# Antibody Fv design against a P-II family nitrogen regulator

The target is a P-II family nitrogen regulator from Eubacteriales: MKFLTLIAGRKHKDVLLNALFKAGGRLINIVYGRGSVKSSYIKDVLGLVPEENKVVITCLLPGEKSDAVLNMLVSKFNFNKPNTGIAFIIPVEKLSF

The starting Fv, with heavy (HC) and light (LC) chains each numbered sequentially: VH: EVQLVESGGGLVQPGGSLRLSCAASGFTFSIHDMHWVRQAPGKGLEWVGLIDPRDGFTIYDPKFQDRATISADNSKNTAYLQMNSLRAEDTAVYYCARSKWGIMDYWGQGTLVTVSS VL: DIQMTQSPSSLSASVGDRVTITCRASRDAGIGLNWYQQKPGKAPKVLIYYADELEEGVPSRFSGSGSGTDYTLTISSLQPEDFATYYCLQYDDDSDTFGQGTKVEIK

Co-folded model of the target and the binder:
Amino acid sequence: MKFLTLIAGRKHKDVLLNALFKAGGRLINIVYGRGSVKSSYIKDVLGLVPEENKVVITCLLPGEKSDAVLNMLVSKFNFNKPNTGIAFIIPVEKLSF
Amino acid sequence: EVQLVESGGGLVQPGGSLRLSCAASGFTFSIHDMHWVRQAPGKGLEWVGLIDPRDGFTIYDPKFQDRATISADNSKNTAYLQMNSLRAEDTAVYYCARSKWGIMDYWGQGTLVTVSS
Amino acid sequence: DIQMTQSPSSLSASVGDRVTITCRASRDAGIGLNWYQQKPGKAPKVLIYYADELEEGVPSRFSGSGSGTDYTLTISSLQPEDFATYYCLQYDDDSDTFGQGTKVEIK
């Protein structure tokens, strides 16, 4: 299992949820927040637009699907371009269930 | 069955206001973004904005941002569009639409607003 | 603001013709776009979403393609019920933008 986290503009929430669901995402969680305009470092590194409404979506993915999901986020959601979004995946060492 | 019914259209004087309702049934209203789209007679579609009824989050096309307000009442399964400072170019059929997975998959039949002296 | 250029603005075609409609966005918004069909006096109906995904119940003669800034709706063999106006919708972070529409008429 892999743990995916993405950060994107809030308007994209439902489209991203659909894409993650179709890719086999489980235990999907959503957090809403706002970005800061005070740090160009955060904007440059994370691709966030400052002082805009953001969504953070987390989910568990089958390990074999993780590369395909990242590729889809890059190709369909421009996660490889500045000010669009960012995603990262980490391996899950242990689960409580 | 999913149904959306717009109401509140009619004749309005220039400089006046409109307040439209979109009554929803057949789905869980509070978890779907609701859109407003308009179409002037003989013209194309124009997106006005959306609301997430969960917390009232709204986005507007910049063209309407200073005079439009979209709201929702979850206890009545109803979305609203308020527009002020109306002009003749605001004459249009106004549609509401439900969003599912980022897609406007169900639309109402629209309500006509006519702005004339 | 994304600007959408949809072409042609109208076309005449016969039943059985292959019809191609294009939309070009002023910048790459990344998500792809949706295609809607509207018949006179009716609300629009979604045909294609995310550039190339066919909505349930839509005939397979409709297809979508494209990426970046250039997108195409194709009707492989036009049927009498396909005479309508077609709109693209570009999905973007801060707005949705419709193309101007393409009216498809019987020749």

All structures and binding effects here are computed, so experiments might show otherwise.

## LC D93E/D94E/S95T

LC Asp93 rests against target His12, near the like-charged Glu52. LC Asp94 grazes target Lys11, to which the LC Ser95 backbone hydrogen-bonds. Bearing these changes, the mutant is predicted to bind about as strongly as the start, which remains the working design. A backbone bond from LC Glu93 to target His12 appears while the one at LC position 95 disappears, perhaps an even trade.

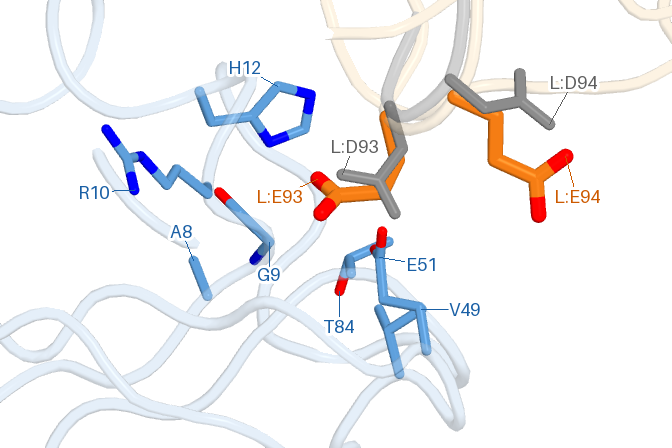
LC D93E/D94E near target Gly9, Arg10 and His12, with old side chains gray, new ones orange and target residues blue. Here and below, any dashes link polar atoms that lie close in one sampled model; a bond that most other predictions lack is treated as absent in the text.

## LC Y91D/D93E/D94E/S95T

The same changes now accompany replacement of LC Tyr91, which lies against target His12 and Val15 and bonds to the Lys11 backbone. Predicted binding improves, and this mutant becomes the working design.

LC Asp91 forms a salt bridge with target Lys11 and hydrogen-bonds to His12. LC Glu93 reaches target Gly9 and Lys54, although LC Glu94 sits near the target's acidic Glu52. Only Y91D separates this mutant from the previous one, so it makes the difference in this background, probably by offering a carboxylate to a basic patch.

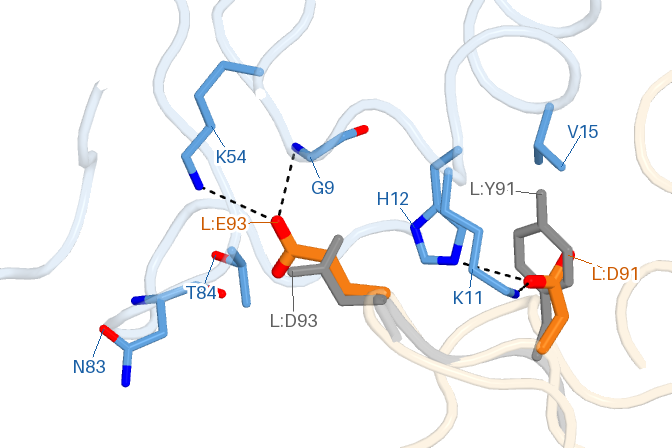
LC Y91D/D93E with target Gly9, Lys11, His12 and Lys54.

## HC F57L and LC D28N/E94I

HC Phe57 leans on target Arg10 and Asn53, LC Asp28 bonds to target Asn78 and Lys81, and LC Glu94 neighbors target Glu52. With these changes, modelled association seems to deteriorate sharply. No reliable complex emerges, so lost aromatic packing and a lost salt bridge are only candidate causes.

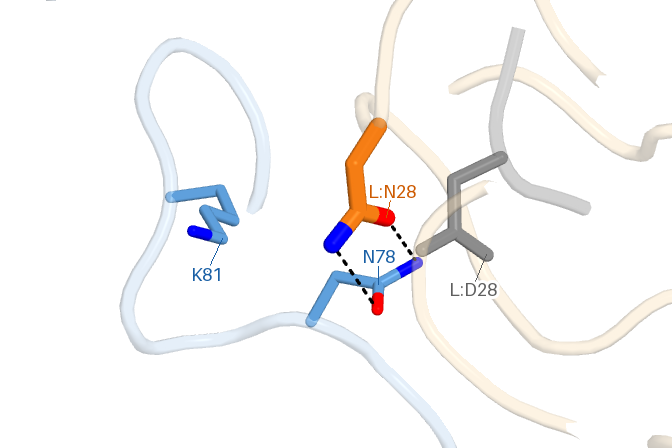
LC D28N with target Asn78 and Lys81.

## HC D52N/D55E and LC G30S/D96P

HC Asp52 pairs with target Arg10 and Lys13, HC Asp55 with Arg10, and LC Asp96 with Lys11. LC Gly30 skims target Lys76 and Asn78. Predicted affinity falls far below the working design's, and the binding geometry is uncertain. Removing acids that face basic residues plausibly hurts, as might proline's backbone restriction.

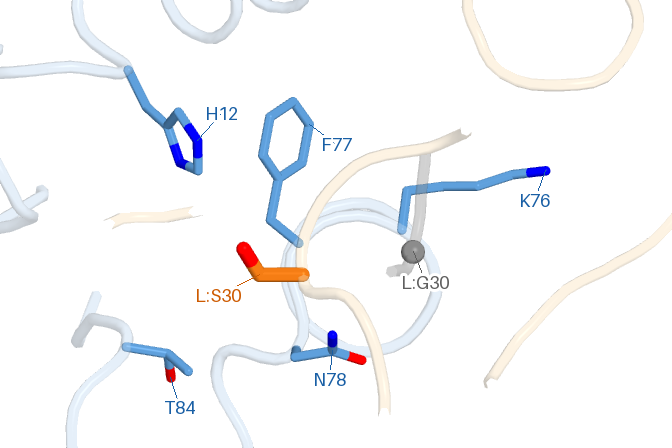
LC G30S, laid onto the working design's pose, near target Lys76, Phe77 and Asn78.

## HC R54N/G102L and LC Y50F

HC Arg54 brushes target Tyr32, and HC Gly102 brushes target Asp14 and Val15. LC Tyr50 contacts target Val15 and hydrogen-bonds to Asn18. The computed outcome for target engagement is a large loss.

HC Asn54 makes no lasting contact, HC Leu102 presses on target Lys11, His12 and Val15, and LC Phe50 lacks the hydroxyl for Asn18. LC Ile31 and Asp91 also lose backbone bonds to the target. The added bulk may shift the interface, though no single change can be blamed.

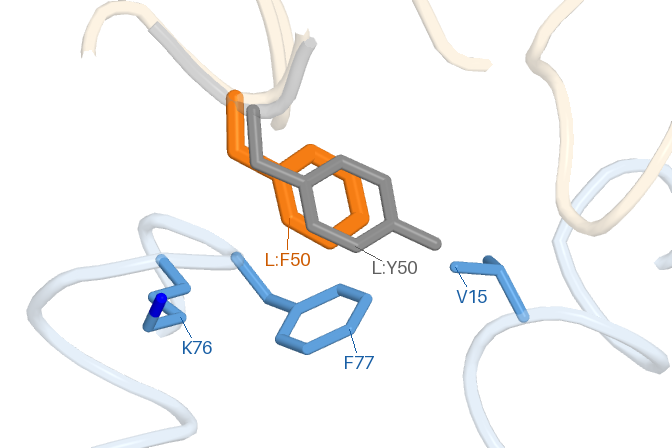
LC Y50F near target Val15, Lys76 and Phe77, with the old binder laid onto the new pose.

## HC G102P

Here HC Gly102, in glancing contact with target Asp14 and Val15, changes alone. Bearing proline, the mutant is predicted to bind far less strongly and cannot be placed with confidence. This CDR-H3 position may need glycine's small size or backbone freedom beside the target helix.

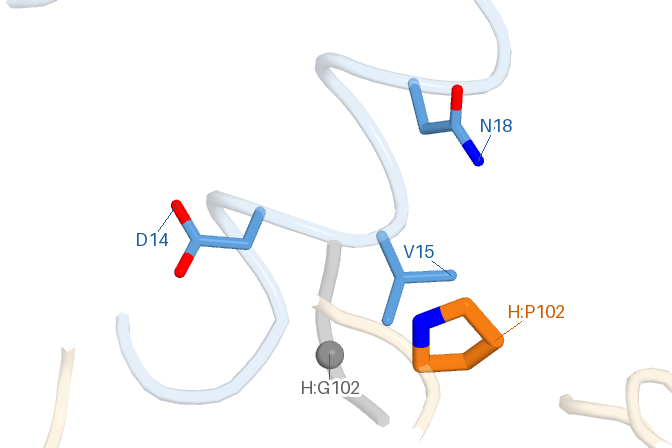
HC G102P, laid onto the working design's pose, near target Asp14, Val15 and Asn18.

## HC F57N/G102Y and LC Y50W/D92Y

HC Phe57 meets target Arg10 and Asn53, HC Gly102 and LC Tyr50 adjoin target Val15, and the LC Asp92 backbone bonds to target Lys11 and His12. Predicted binding deteriorates greatly, leaving no trustworthy structure. Three larger aromatic side chains could crowd the interface, but their effects cannot be separated from the loss of HC Phe57.

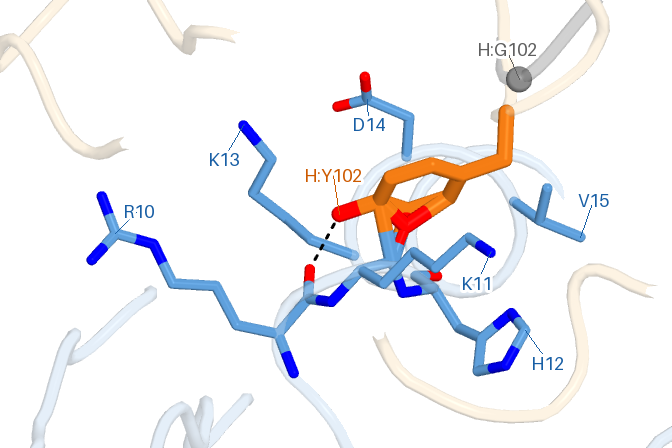
HC G102Y beside target Arg10 through Val15.

## HC F57S/I59Y and LC D28T/T95W

HC Phe57 covers target Arg10 and Asn53, and LC Asp28 bonds to target Asn78 and Lys81. HC Ile59 and, faintly, LC Thr95 touch target Lys11. With these changes, modelled association seems to hold, and the working design stays.

HC Ser57 loses contact, HC Tyr59 and LC Trp95 keep their predecessors' roles, and LC Thr28 replaces polar bonds with packing. Salt bridges to target Arg10 vanish, while HC Arg54 gains one with target Asp14 and LC Ile31 reaches target Leu16. These gains may offset the losses.

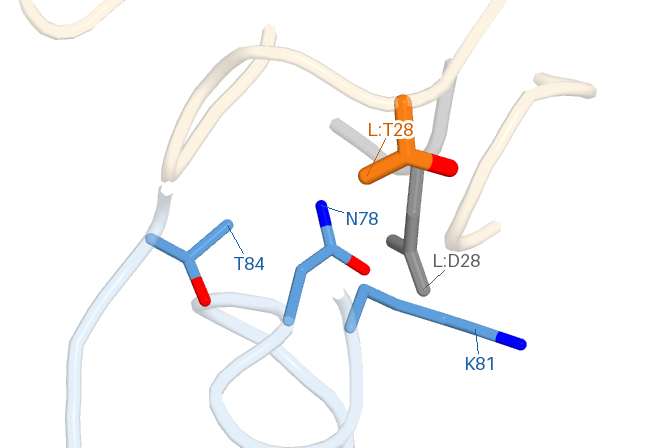
LC D28T near target Asn78 and Lys81, with the old binder laid onto the new pose.

## HC D52N/F57L and LC T95I/D96S

HC Asp52 bridges target Arg10 and Lys13, with HC Phe57 against Arg10 and Asn53. LC Asp96 pairs with target Lys11, which LC Thr95 grazes. Predicted affinity declines steeply, with no dependable pose. Neutralizing HC position 52 and LC position 96 again accompanies a large loss, suggesting that at least one of these acids matters.

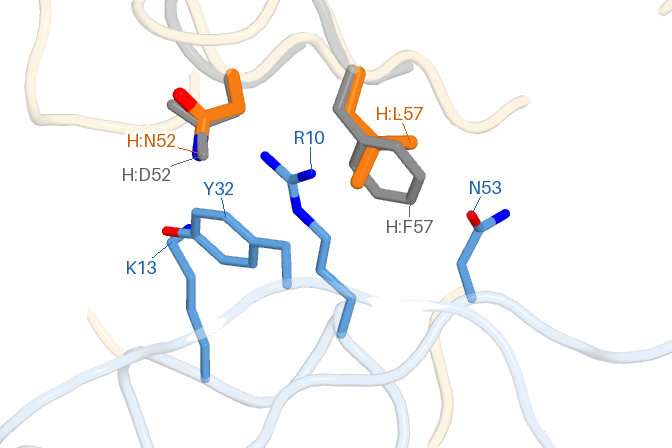
HC D52N/F57L, laid onto the working design's pose, near target Arg10, Lys13 and Asn53.

## LC D92S

LC Asp92 hydrogen-bonds to target Lys11 and His12 through its backbone. The computed outcome is a large loss of engagement, and the binder's placement is unclear. The contacts do not explain this, since serine offers the same backbone groups. The aspartate may support the loop's shape or overall negative charge.

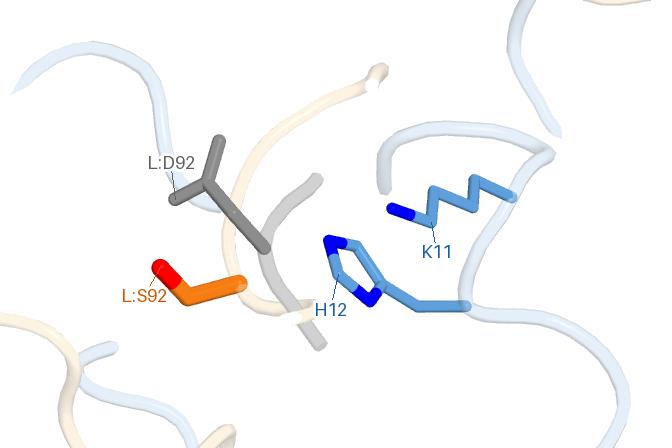
LC D92S with target Lys11 and His12.

## LC G32Y

LC Gly32, in CDR-L1, has no persistent target contact. Bearing tyrosine, the mutant is predicted to bind more strongly and becomes the working design. The ring lies against target His12, Val15 and Phe77, and the residue hydrogen-bonds to His12, while LC Asp92 loses its own bond to that histidine. Filling vacant space beside a largely hydrophobic patch probably supplies the gain.

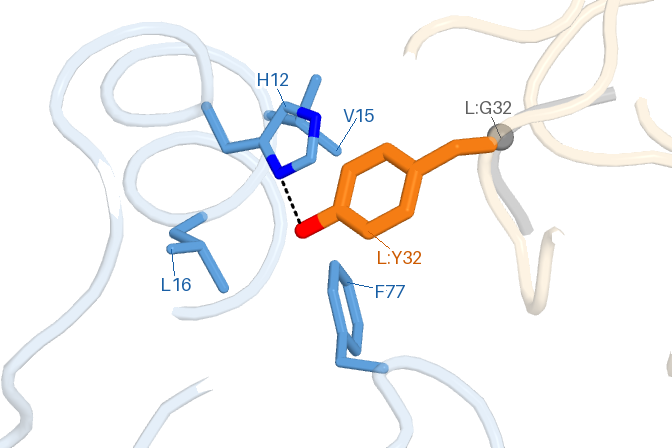
LC G32Y with target His12, Val15 and Phe77.

## HC I31S/D33E/P53A

HC Asp33 pairs with target Lys13 near Asp14, while HC Ile31 and Pro53 make no regular contact. Predicted binding deteriorates versus the working design. HC Glu33 loses the salt bridge yet stays near target Asp14, which now pairs with HC Arg54. The longer acid may fit poorly, or the other changes may reshape the loops.

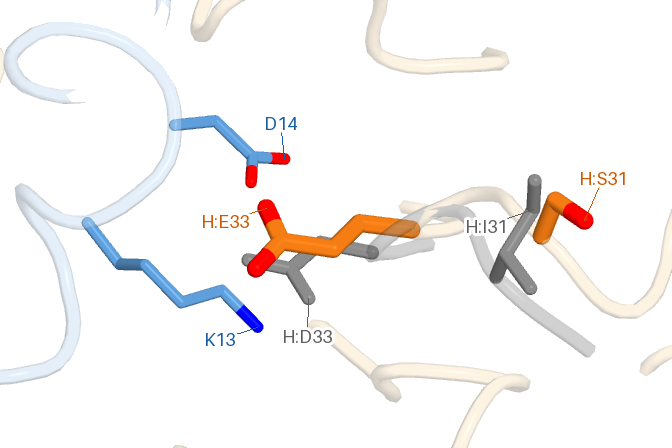
HC I31S/D33E with target Lys13 and Asp14.

## HC D52N/F57L/G102D and LC Y32D

HC Asp52 and Phe57 both engage target Arg10, HC Gly102 skims target Asp14 and Val15, and LC Tyr32 covers the hydrophobic patch. With these changes, modelled association seems to collapse, and no credible arrangement is found. Placing acids beside target Asp14 and a nonpolar surface could hurt, as could losing the HC Asp52 salt bridges.

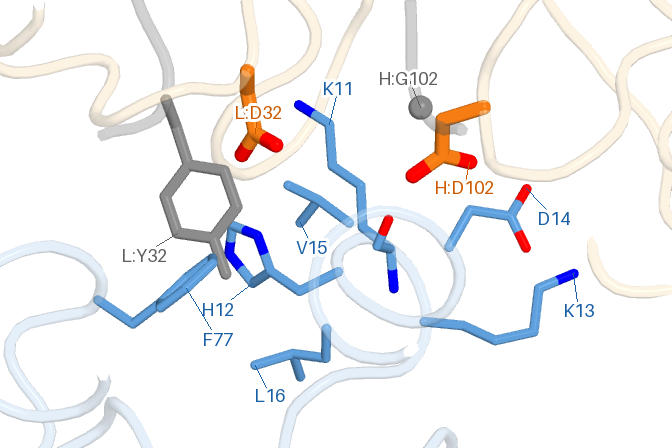
LC Y32D and HC G102D near target His12, Asp14, Val15 and Phe77.

## HC S99A/I103V and LC L33F

HC Ser99 and Ile103 in CDR-H3 and LC Leu33 in CDR-L1 make no sustained target contact. Predicted affinity improves, and all three changes enter the working design. The new residues also stay off the target, so contacts do not explain the gain. Better internal support for the loops is one possibility.

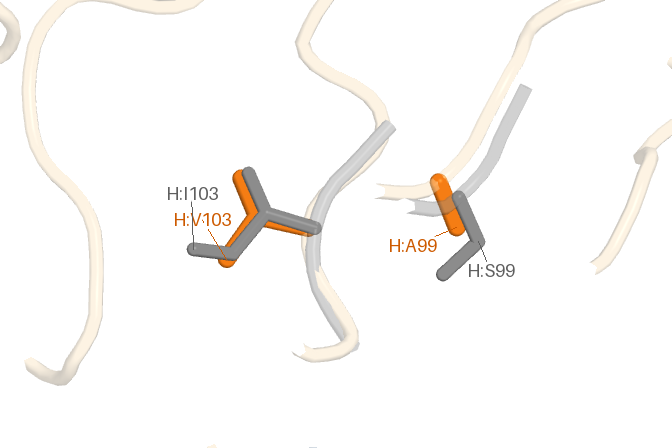
HC S99A/I103V, with no target residue close enough to draw.

## LC Y32L

LC Tyr32 sits against target His12, Val15 and Phe77 and hydrogen-bonds to His12. The computed outcome for engagement is essentially no change, so tyrosine stays. Leucine keeps the packing without that bond, and the LC Asp92 backbone regains its bond to target His12. Covering the patch appears more important than supplying a hydroxyl.

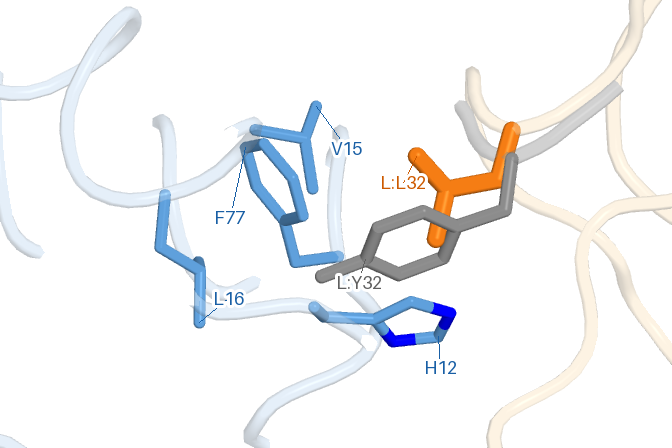
LC Y32L with target His12, Val15 and Phe77.

## LC Y32F/D91I/E93D/E94D

LC Tyr32 and Asp91 both bond to target His12. LC Asp91 and Glu93 pair with target Lys11 and Lys54 respectively, and LC Glu94 lies near target Glu52. Bearing these changes, the mutant is predicted to bind less strongly.

LC Phe32 preserves the packing, but LC Ile91 and Asp94 only graze the target. The shorter LC Asp93 bonds to target His12 and misses Lys54, and HC Asp33 loses target Lys13. The missing salt bridges are the likeliest cause.

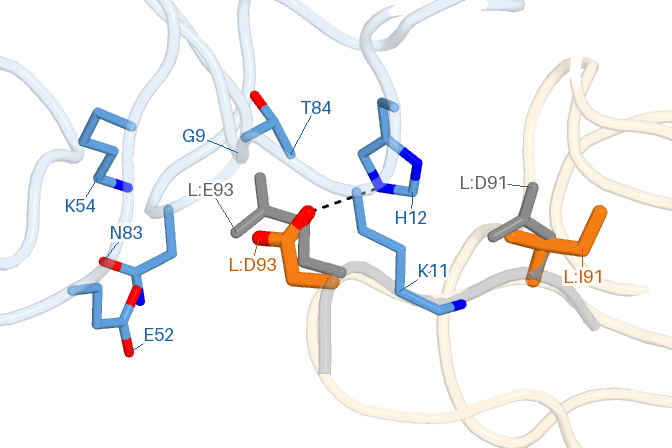
LC D91I/E93D with target Lys11, His12, Glu52 and Lys54.

## LC D28K/Y32I/D91T

LC Asp28 bonds to target Asn78 and Lys81, LC Tyr32 covers the hydrophobic patch, and LC Asp91 holds target Lys11 and His12. Predicted binding deteriorates severely. LC Lys28 touches target Lys81 without a salt bridge, LC Ile32 reaches only target Val15, and LC Thr91 scarcely makes contact. Lost charge pairing and thinner packing probably combine.

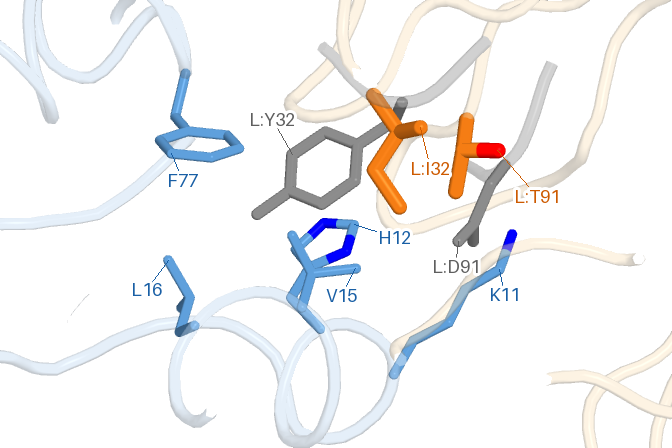
LC Y32I/D91T with target Lys11, His12, Val15 and Phe77.

## The final design and what the target wants

The best design carries HC S99A/I103V and LC G32Y/L33F/Y91D/D93E/D94E/S95T: VH: EVQLVESGGGLVQPGGSLRLSCAASGFTFSIHDMHWVRQAPGKGLEWVGLIDPRDGFTIYDPKFQDRATISADNSKNTAYLQMNSLRAEDTAVYYCARAKWGVMDYWGQGTLVTVSS VL: DIQMTQSPSSLSASVGDRVTITCRASRDAGIYFNWYQQKPGKAPKVLIYYADELEEGVPSRFSGSGSGTDYTLTISSLQPEDFATYYCLQDDEETDTFGQGTKVEIK

It is predicted to bind far better than the start, with moderate confidence in the modelled interface.

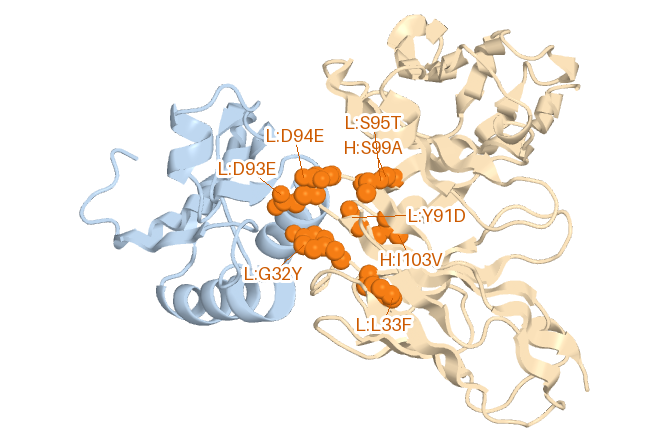
The final complex, with the target pale blue, the binder pale orange and changed side chains as orange spheres.

The predictions favor acids facing the target's basic residues: LC Asp91 and Asp96 at Lys11, HC Asp33 and Asp52 around Lys13 and Arg10, and LC Glu93 at Lys54. Of these, only LC Asp91 has its contribution isolated. They also favor tyrosine or leucine at LC position 32, covering target His12, Val15 and Phe77. LC Tyr50 and HC Trp101 line the target helix around Asn18, whereas HC Phe57 and LC Asp28 appear replaceable in at least one combination.

The predictions disfavor serine at LC position 92, proline at HC position 102, and combinations that strip away the central acids. Every mutant replacing HC Gly102 fares much worse, so glycine is the safest choice there despite its slight contact with the target.